Biochemist: A nanobody has to grip a patch of helix and loop where hydrocarbon side chains lie among hydroxyls and charges, so it must cover nonpolar surface without stranding polar groups. The target is the Planctomycetota UPF0235 protein KS4_10120.

Target sequence: MTESPHIITQPDDTTLLVRIKVVPNASRTKIVGRLGDRIKIAVAAPPEAGKANKQIIALLAKTLKLPKKQIEIDTGHTQPQKTIRINTLTPATAHDLLKSHLKTK

Starting nanobody: QVKLEESGGGLVQAGGSLRLSCAASGSTSGITAMGWFRQAPGKEREFVADIGFLAGYTYYADSVKGRFTIYRDNYKNTVYLQMNSLKPEDTAVYYCNALDHAARRLYWGQGTQVTVSS

Structure prediction before any mutation:
Amino acid sequence: MTESPHIITQPDDTTLLVRIKVVPNASRTKIVGRLGDRIKIAVAAPPEAGKANKQIIALLAKTLKLPKKQIEIDTGHTQPQKTIRINTLTPATAHDLLKSHLKTK
Amino acid sequence: QVKLEESGGGLVQAGGSLRLSCAASGSTSGITAMGWFRQAPGKEREFVADIGFLAGYTYYADSVKGRFTIYRDNYKNTVYLQMNSLKPEDTAVYYCNALDHAARRLYWGQGTQVTVSS
């Protein structure tokens, strides 16, 4: 039984928070793996243009099988360390959907 | 249409233990996780614990780690919350929930009262 104690938290009954670290200027946008208490996400765009945040939301929506409107940046809009807010998802279900990506370094 | 039925709440002395149960019935085939939240008087409902139905991953709020254990009956859609070393701060109504991820539906039980006296 494995857990990621601070990557995924649920502060209230409507909000799941996921902590990420963004690596810009990659060849493609993907989940790279776990980095401490964060999920490392590579993006193919510069982070400061808002384009990186759009790519992050699209990637997570596809990975978590949710509409983009259920996913938004909670904090860190202009920072590489971000917290993502997700509606109507639980920690264990999120882990199940992300687990293949959490195995890589 | 999922119905959740909690049981096992009650009054217990600080340092004691209780086991909560939540049985899911109805259209349960889409459930991907079940969990527990709690609501103390004057506070918002807060996360306690969660267990996934695929790989069995568990998550705990920091305030209950090491004291509470969530686990599932493999033969039923029933989850349990073993609560050890109870504190007065654990006093709350405990709510079971269940997520059907594909349907994007979150179901809630009616709640069961846990009261921890000092």
């Amino acid at each position: 039984m494995t857990e990621s104690p601070h990557i995924i938290t649920q502060p209230d009954d409507t909000t799941l928070l996921v902590r990420i670290k963004v690596v810009p200027n990659a060849s493609r946008t993907k989940i790279v793996g776990r980095l401490g208490d964060r999920i490392k996400i590579a993006v193919a765009a510069p982070p400061e243009a808002g384009k990186a945040n759009k790519q992050i939301i699209a990637l997570l929506a596809k990975t978590l099988k949710l509409p983009k409107k259920q996913i938004e940046i909670d904090t860190g809009h202009t920072q590489p360390q971000k917290t993502i807010r997700i509606n109507t998802l639980t920690p264990a279900t999120a882990h199940d959907l992300l687990k293949s990506h959490l195995k890589t370094k | 249409q999922v119905k959740l039925e909690e049981s096992g709440g009650g009054l217990v002395q600080a340092g004691g233990s209780l086991r909560l149960s939540c049985a899911a019935s109805g259209s349960t085939s889409g459930i991907t996780a079940m969990g527990w939240f709690r609501q103390a008087p004057g506070k918002e409902r807060e996360f306690v614990a969660d267990i996934g139905f695929l790989a069995g991953y568990t998550y705990y709020a920091d305030s209950v780690k090491g004291r509470f254990t969530i686990y599932r009956d493999n033969y039923k859609n029933t989850v349990y919350l073993q609560m050890n070393s109870l504190k007065p701060e654990d006093t709350a109504v405990y709510y079971c929930n269940a997520l059907d991820h594909a349907a994007r539906r979150l179901y809630w039980g009616q709640g069961t009262q846990v009261t921890v006296s000092s």

Structural biologist: Structures and outcomes here are all predictions, with no measured affinities behind them. Numbering is sequential along each chain, not an antibody scheme. Every substitution is in the binder, and each variant is compared with the parent sequence, the best design so far.

Biochemist: Binder Tyr59, in CDR2, rests against target Ile8, Pro91, Ala92 and His95, hydrogen-bonding to the histidine. Say p.Tyr59Asp impairs recognition. True?

Structural biologist: True, and severely, by prediction. No reliable binding mode emerges. A short carboxylate probably cannot replace a ring on this largely nonpolar patch.

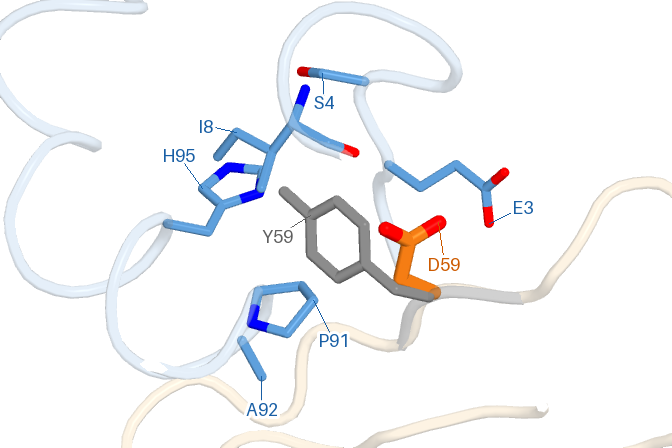
p.Tyr59Asp on the parent pose near target Ile8, Pro91, Ala92 and His95, with the old side chain gray, the new orange and target residues blue. The close-ups each come from a single predicted structure, whose polar contacts are dashed; a bond that most other predictions lack is treated as absent in the text.

Biochemist: His101, in CDR3, hydrogen-bonds to the target's Leu64 backbone and contacts Leu66, Thr93 and Leu97. Characterise p.His101Leu.

Structural biologist: Strongly unfavourable in the model, with no dependable placement. Despite the surrounding leucines, the site seems to need imidazole's shape or hydrogen bond.

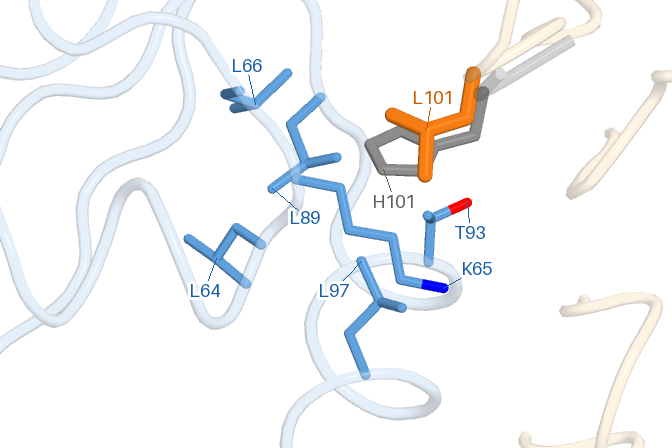
p.His101Leu beside target Leu64, Leu66, Thr93 and Leu97.

Biochemist: Ala55, in CDR2, grazes target Asp96. Should p.Ala55Tyr improve the binder?

Structural biologist: Yes, improvement is expected. The ring lies against Asp96 and Lys99, probably covering surface alanine cannot reach, although binder Leu54 loses its packing on Asp96. This becomes the parent sequence.

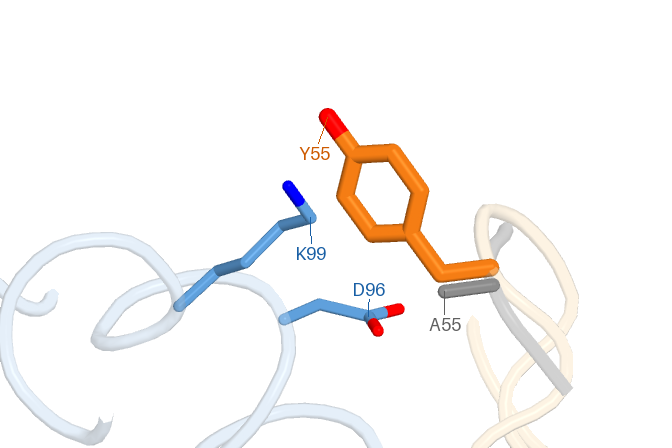
p.Ala55Tyr beside target Asp96 and Lys99.

Biochemist: Nearby Tyr57 leans on target His95 and Lys99. Is binding preserved with p.Tyr57Asn?

Structural biologist: No, predicted binding falls sharply and the pose becomes uncertain. A small amide presumably cannot span both residues.

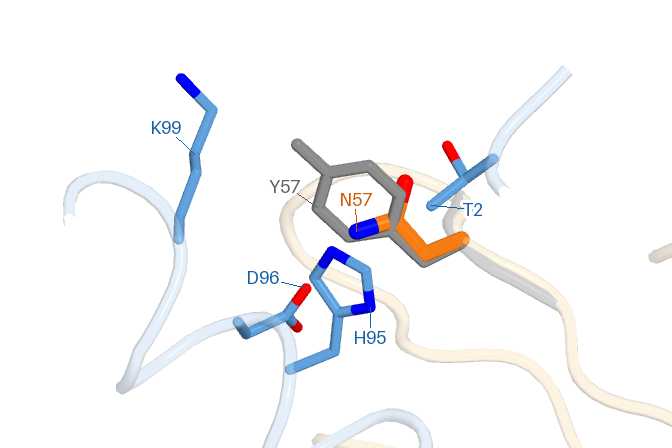
p.Tyr57Asn on the parent pose near target His95 and Lys99.

Biochemist: Tyr59 now also reaches target Ser4, while Leu99 in CDR3 sits on target Leu89, Thr90 and Thr93. Would p.Tyr59Ile with p.Leu99Thr impair recognition?

Structural biologist: Yes, greatly, the model suggests, giving no trustworthy complex. Both side chains shrink, but their effects cannot be separated.

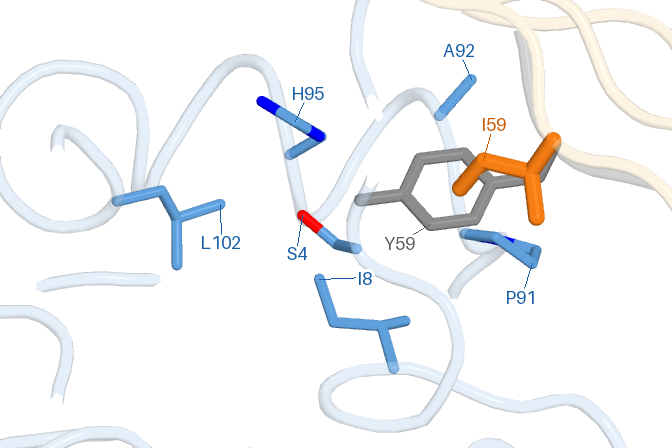
p.Tyr59Ile on the parent pose near target Ile8, Pro91 and His95.

Biochemist: How about p.Tyr59Met alone, replacing that same ring and its bond to target His95?

Structural biologist: Very unfavourable for predicted binding, without a settled pose. Hydrophobicity alone appears insufficient; methionine lacks both the flat face and the hydroxyl.

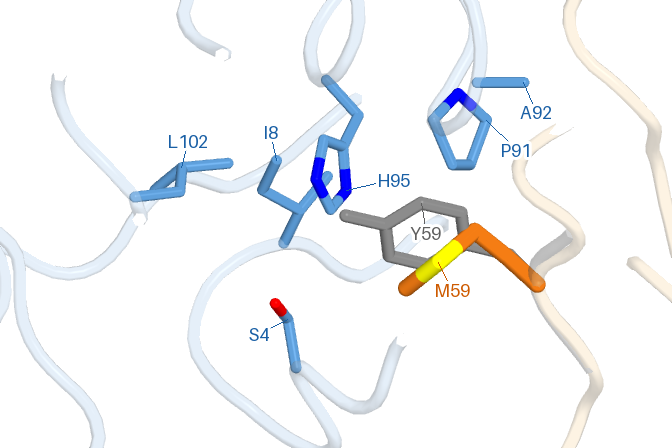
p.Tyr59Met on the parent pose near target Ile8, Pro91 and His95.

Biochemist: Should we expect gains from p.Leu99Ile, an isomer of the residue touching target Leu89, Thr90 and Thr93?

Structural biologist: No, expect a steep decline. Isoleucine keeps only Thr90, and added packing between binder Arg45 and target Asp13 does not compensate. Branching nearer the backbone probably spoils the fit.

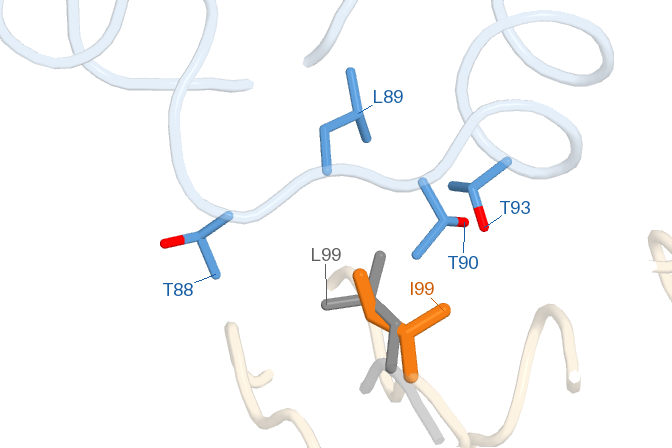
p.Leu99Ile beside target Leu89, Thr90 and Thr93.

Biochemist: Ala33, in CDR1, just brushes target Thr90, Ala92 and Thr93. Does binding survive p.Ala33Ser?

Structural biologist: It is preserved and improved, by prediction. Serine hydrogen-bonds to both threonines, and binder Thr32 gains packing on Thr93. A hydroxyl apparently supplies polar partners with little extra bulk. The parent sequence now includes Ser33.

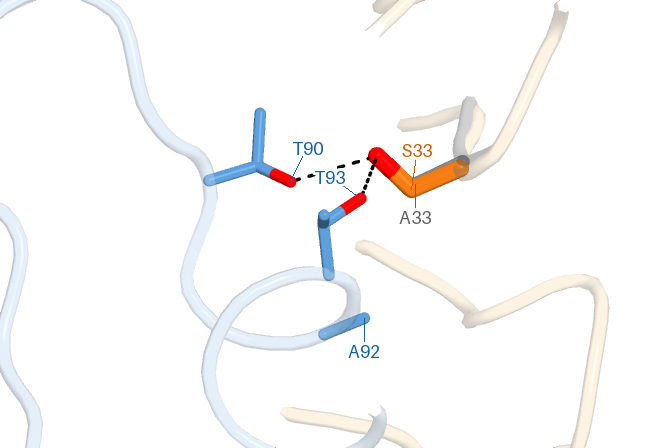
p.Ala33Ser beside target Thr90, Ala92 and Thr93.

Biochemist: Gly52, in CDR2, makes glancing contact with target Ala92 and Asp96. Suppose I claim p.Gly52Leu impairs recognition.

Structural biologist: The prediction agrees: a large loss, with no credible docking. Leucine may crowd the target helix or distort the binder's loop.

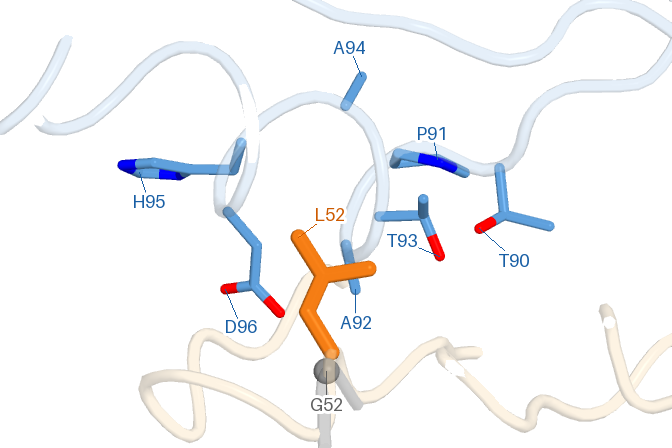
p.Gly52Leu on the parent pose near target Ala92 and Asp96.

Biochemist: Leu54 skims target Asp96, and Tyr59 holds its patch around Pro91 and His95. Characterise p.Leu54Ile with p.Tyr59Leu.

Structural biologist: Computed binding suffers badly, and the pose is unresolved. Losing Tyr59 could suffice, so this says little about Ile54.

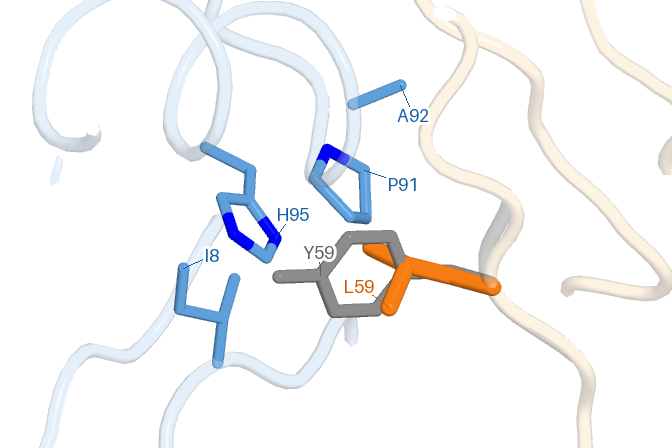
p.Tyr59Leu on the parent pose near target Ile8, Pro91 and His95.

Biochemist: Tyr55 covers target Asp96 and Lys99. Should p.Tyr55Phe help?

Structural biologist: No, expect no meaningful change. Phenylalanine keeps both contacts, suggesting that the ring matters more than the hydroxyl here. The parent sequence retains tyrosine.

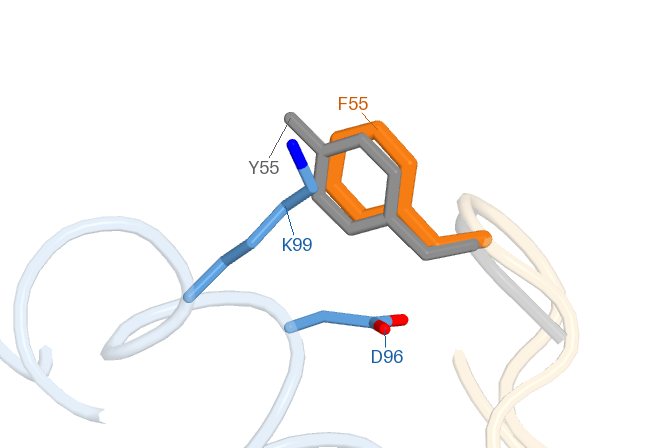
p.Tyr55Phe beside target Asp96 and Lys99.

Biochemist: Tyr59 and His101 hydrogen-bond to target His95 and the Leu64 backbone, respectively. Is binding preserved when p.Tyr59Met and p.His101Leu are combined?

Structural biologist: No, it is much reduced in the model, and the binder shifts. Met59 touches target Gln10, Leu16, Pro91, Ala92 and His95; Leu101 touches Lys65, Thr93 and Leu97. Both hydrogen bonds vanish, as does Ser33's to Thr90, and binder Glu46 nears the like-charged target Asp13. Nonpolar contact seems a poor substitute.

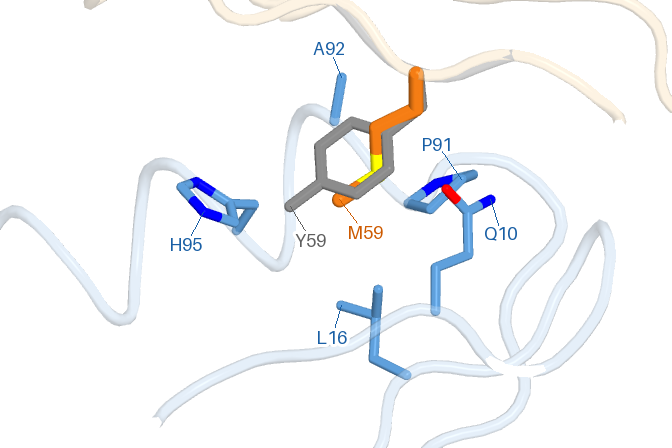
p.Tyr59Met, with the designs superimposed, near target Gln10, Leu16, Pro91 and His95.

Biochemist: Back to Leu99, against target Leu89, Thr90 and Thr93. True or false: p.Leu99Val impairs recognition?

Structural biologist: True, predicted binding is weaker, though less drastically than with isoleucine. Again only Thr90 remains in contact, suggesting that β-branched residues lack leucine's reach.

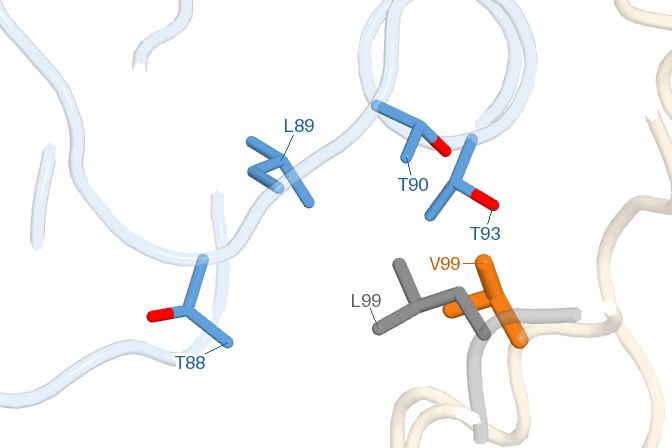
p.Leu99Val beside target Leu89, Thr90 and Thr93.

Biochemist: Asp50, in CDR2, contacts target Pro91 and Ala92, hydrogen-bonding to the latter's backbone. Ala103, in CDR3, has no consistent partner. Characterise p.Asp50Asn with p.Ala103Leu.

Structural biologist: Favourable: predicted binding improves, and both enter the parent sequence. Asn50 keeps the same contacts and Leu103 makes no steady ones, so contacts do not explain the gain. A neutral amide may be easier to bury, but neither substitution can be credited alone.

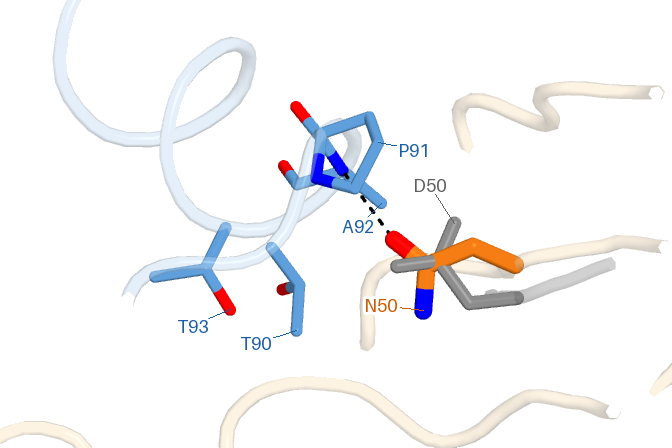
p.Asp50Asn beside target Thr90, Pro91, Ala92 and Thr93.

Biochemist: Tyr57, against target His95 and Lys99, now also hydrogen-bonds to that lysine. Should p.Tyr57His improve matters?

Structural biologist: No, expect a major decline. The binder adopts a different pose, with His57 against target Glu48 and Thr78 and its backbone hydrogen-bonded to Glu48. Like asparagine, histidine may be too small for the original site.

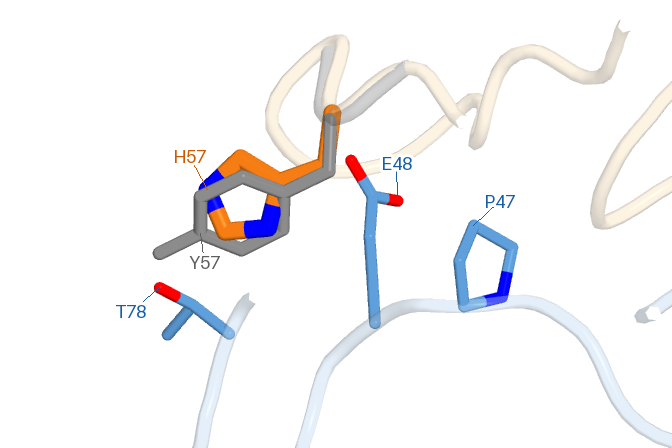
p.Tyr57His, with the designs superimposed, near target Pro47, Glu48 and Thr78.

Biochemist: Ser33 bonds to target Thr90 and Thr93. Tyr55 now contacts Asp96, Lys99 and Lys103 and hydrogen-bonds to Ser100. Is binding preserved with p.Ser33Asp plus p.Tyr55Arg?

Structural biologist: No, it is predicted to drop heavily, leaving no convincing arrangement. Aspartate may bury a charge and arginine may repel the lysines; either could be responsible.

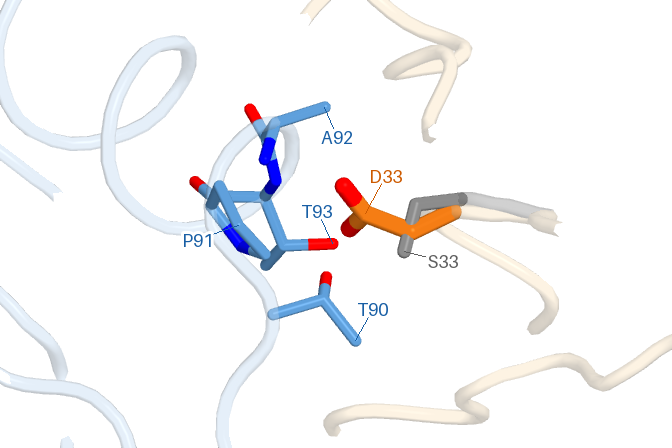
p.Ser33Asp on the parent pose near target Thr90, Ala92 and Thr93.

Biochemist: Consider p.Tyr55Arg with p.Tyr59Arg, replacing the rings on target Lys99 and Pro91. Is recognition impaired?

Structural biologist: Markedly, by prediction, and no pose is well supported. Positive charge plausibly suits neither patch, though the individual costs are unknown.

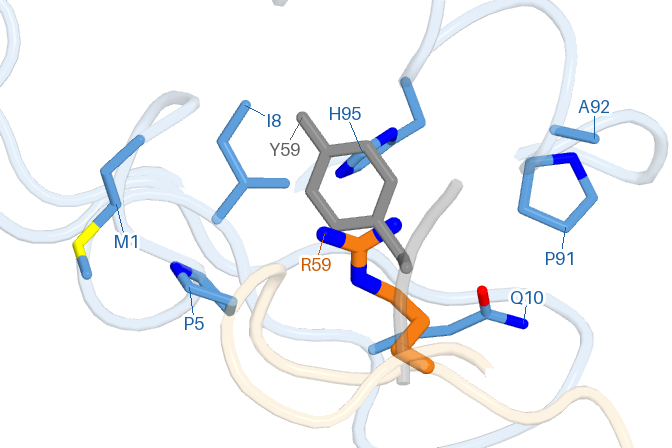
p.Tyr59Arg beside target Ile8, Pro91, Ala92 and His95.

Biochemist: Tyr55 lies along the target helix from Asp96 to Lys103, and His101 nestles among target Leu64, Leu66, Thr93 and Leu97. Characterise p.Tyr55Ala with p.His101Ser.

Structural biologist: Highly unfavourable in the model. The pose moves, Ala55 only grazes Asp96 and Lys99, Ser101 hardly reaches Thr93, and binder Asn50 loses packing on Ala92. Trimming both probably removes too much contact surface.

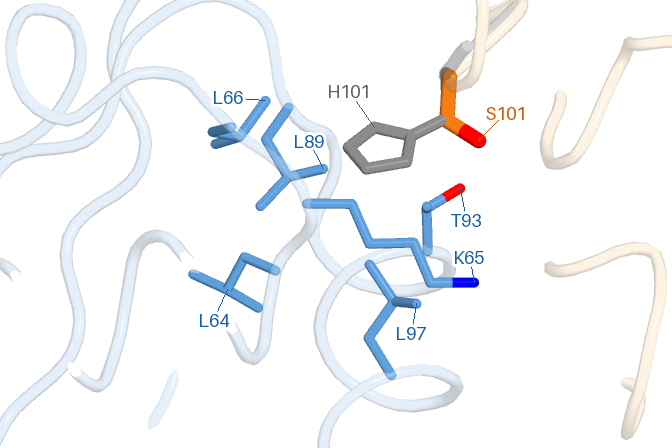
p.His101Ser beside target Leu64, Leu66, Thr93 and Leu97.

Biochemist: Phe53, in CDR2, scarcely meets target Asp96. Should we expect improvement from p.Phe53Asp?

Structural biologist: No, expect a large decline. Asp53 finds no lasting partner and the binder shifts, losing Ser33's bond to target Thr90 and framework Phe37's packing on target Gln10 and Asp12. Repulsion from Asp96 or lost loop support might explain it.

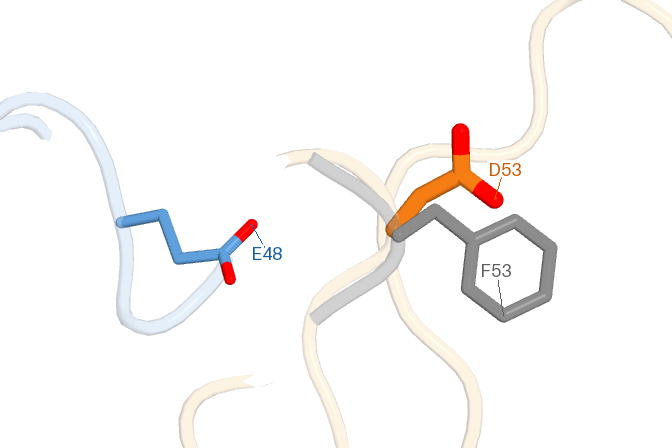
p.Phe53Asp, with the designs superimposed, alongside target Glu48.

Biochemist: Which design comes out best?

Structural biologist: The one carrying p.Ala33Ser, p.Asp50Asn, p.Ala55Tyr and p.Ala103Leu. It is predicted to bind far better than the start, with a confidently modelled interface.

Final sequence: QVKLEESGGGLVQAGGSLRLSCAASGSTSGITSMGWFRQAPGKEREFVANIGFLYGYTYYADSVKGRFTIYRDNYKNTVYLQMNSLKPEDTAVYYCNALDHALRRLYWGQGTQVTVSS

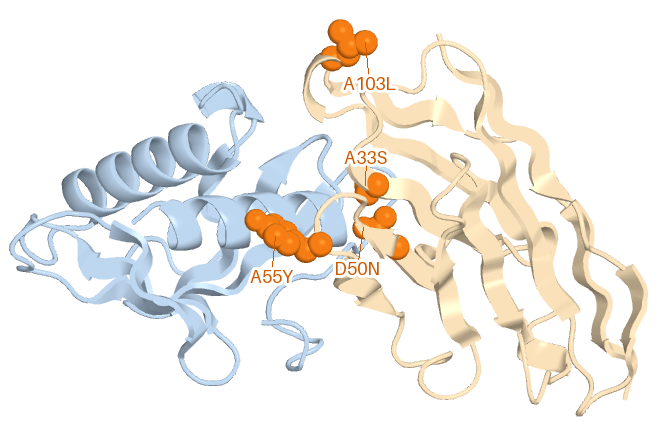
The final complex, target pale blue and binder pale orange, with side chains that differ from the start as orange spheres.

Biochemist: What does this target want from a binder?

Structural biologist: The predictions favour aromatic rings along the target helix: binder Tyr59 over Pro91, Ala92 and His95, Tyr57 against His95 and Lys99, and tyrosine or phenylalanine at 55 against Asp96 and Lys99. In CDR3 they favour Leu99 for reach and His101 for packing combined with a backbone hydrogen bond. Small, polar Ser33 suits target Thr90 and Thr93, while Asn50 and Leu103 are supported only as a pair. Binder Thr32, Phe37, Phe47, Arg104 and Trp108 also make contact, but their preferences are untested.

The models argue against replacing Tyr57, Tyr59 or His101 with the smaller or aliphatic residues tried, β-branching at 99, bulk at Gly52 and an acid at Phe53. Even positions that hardly touch the target may not be free to change.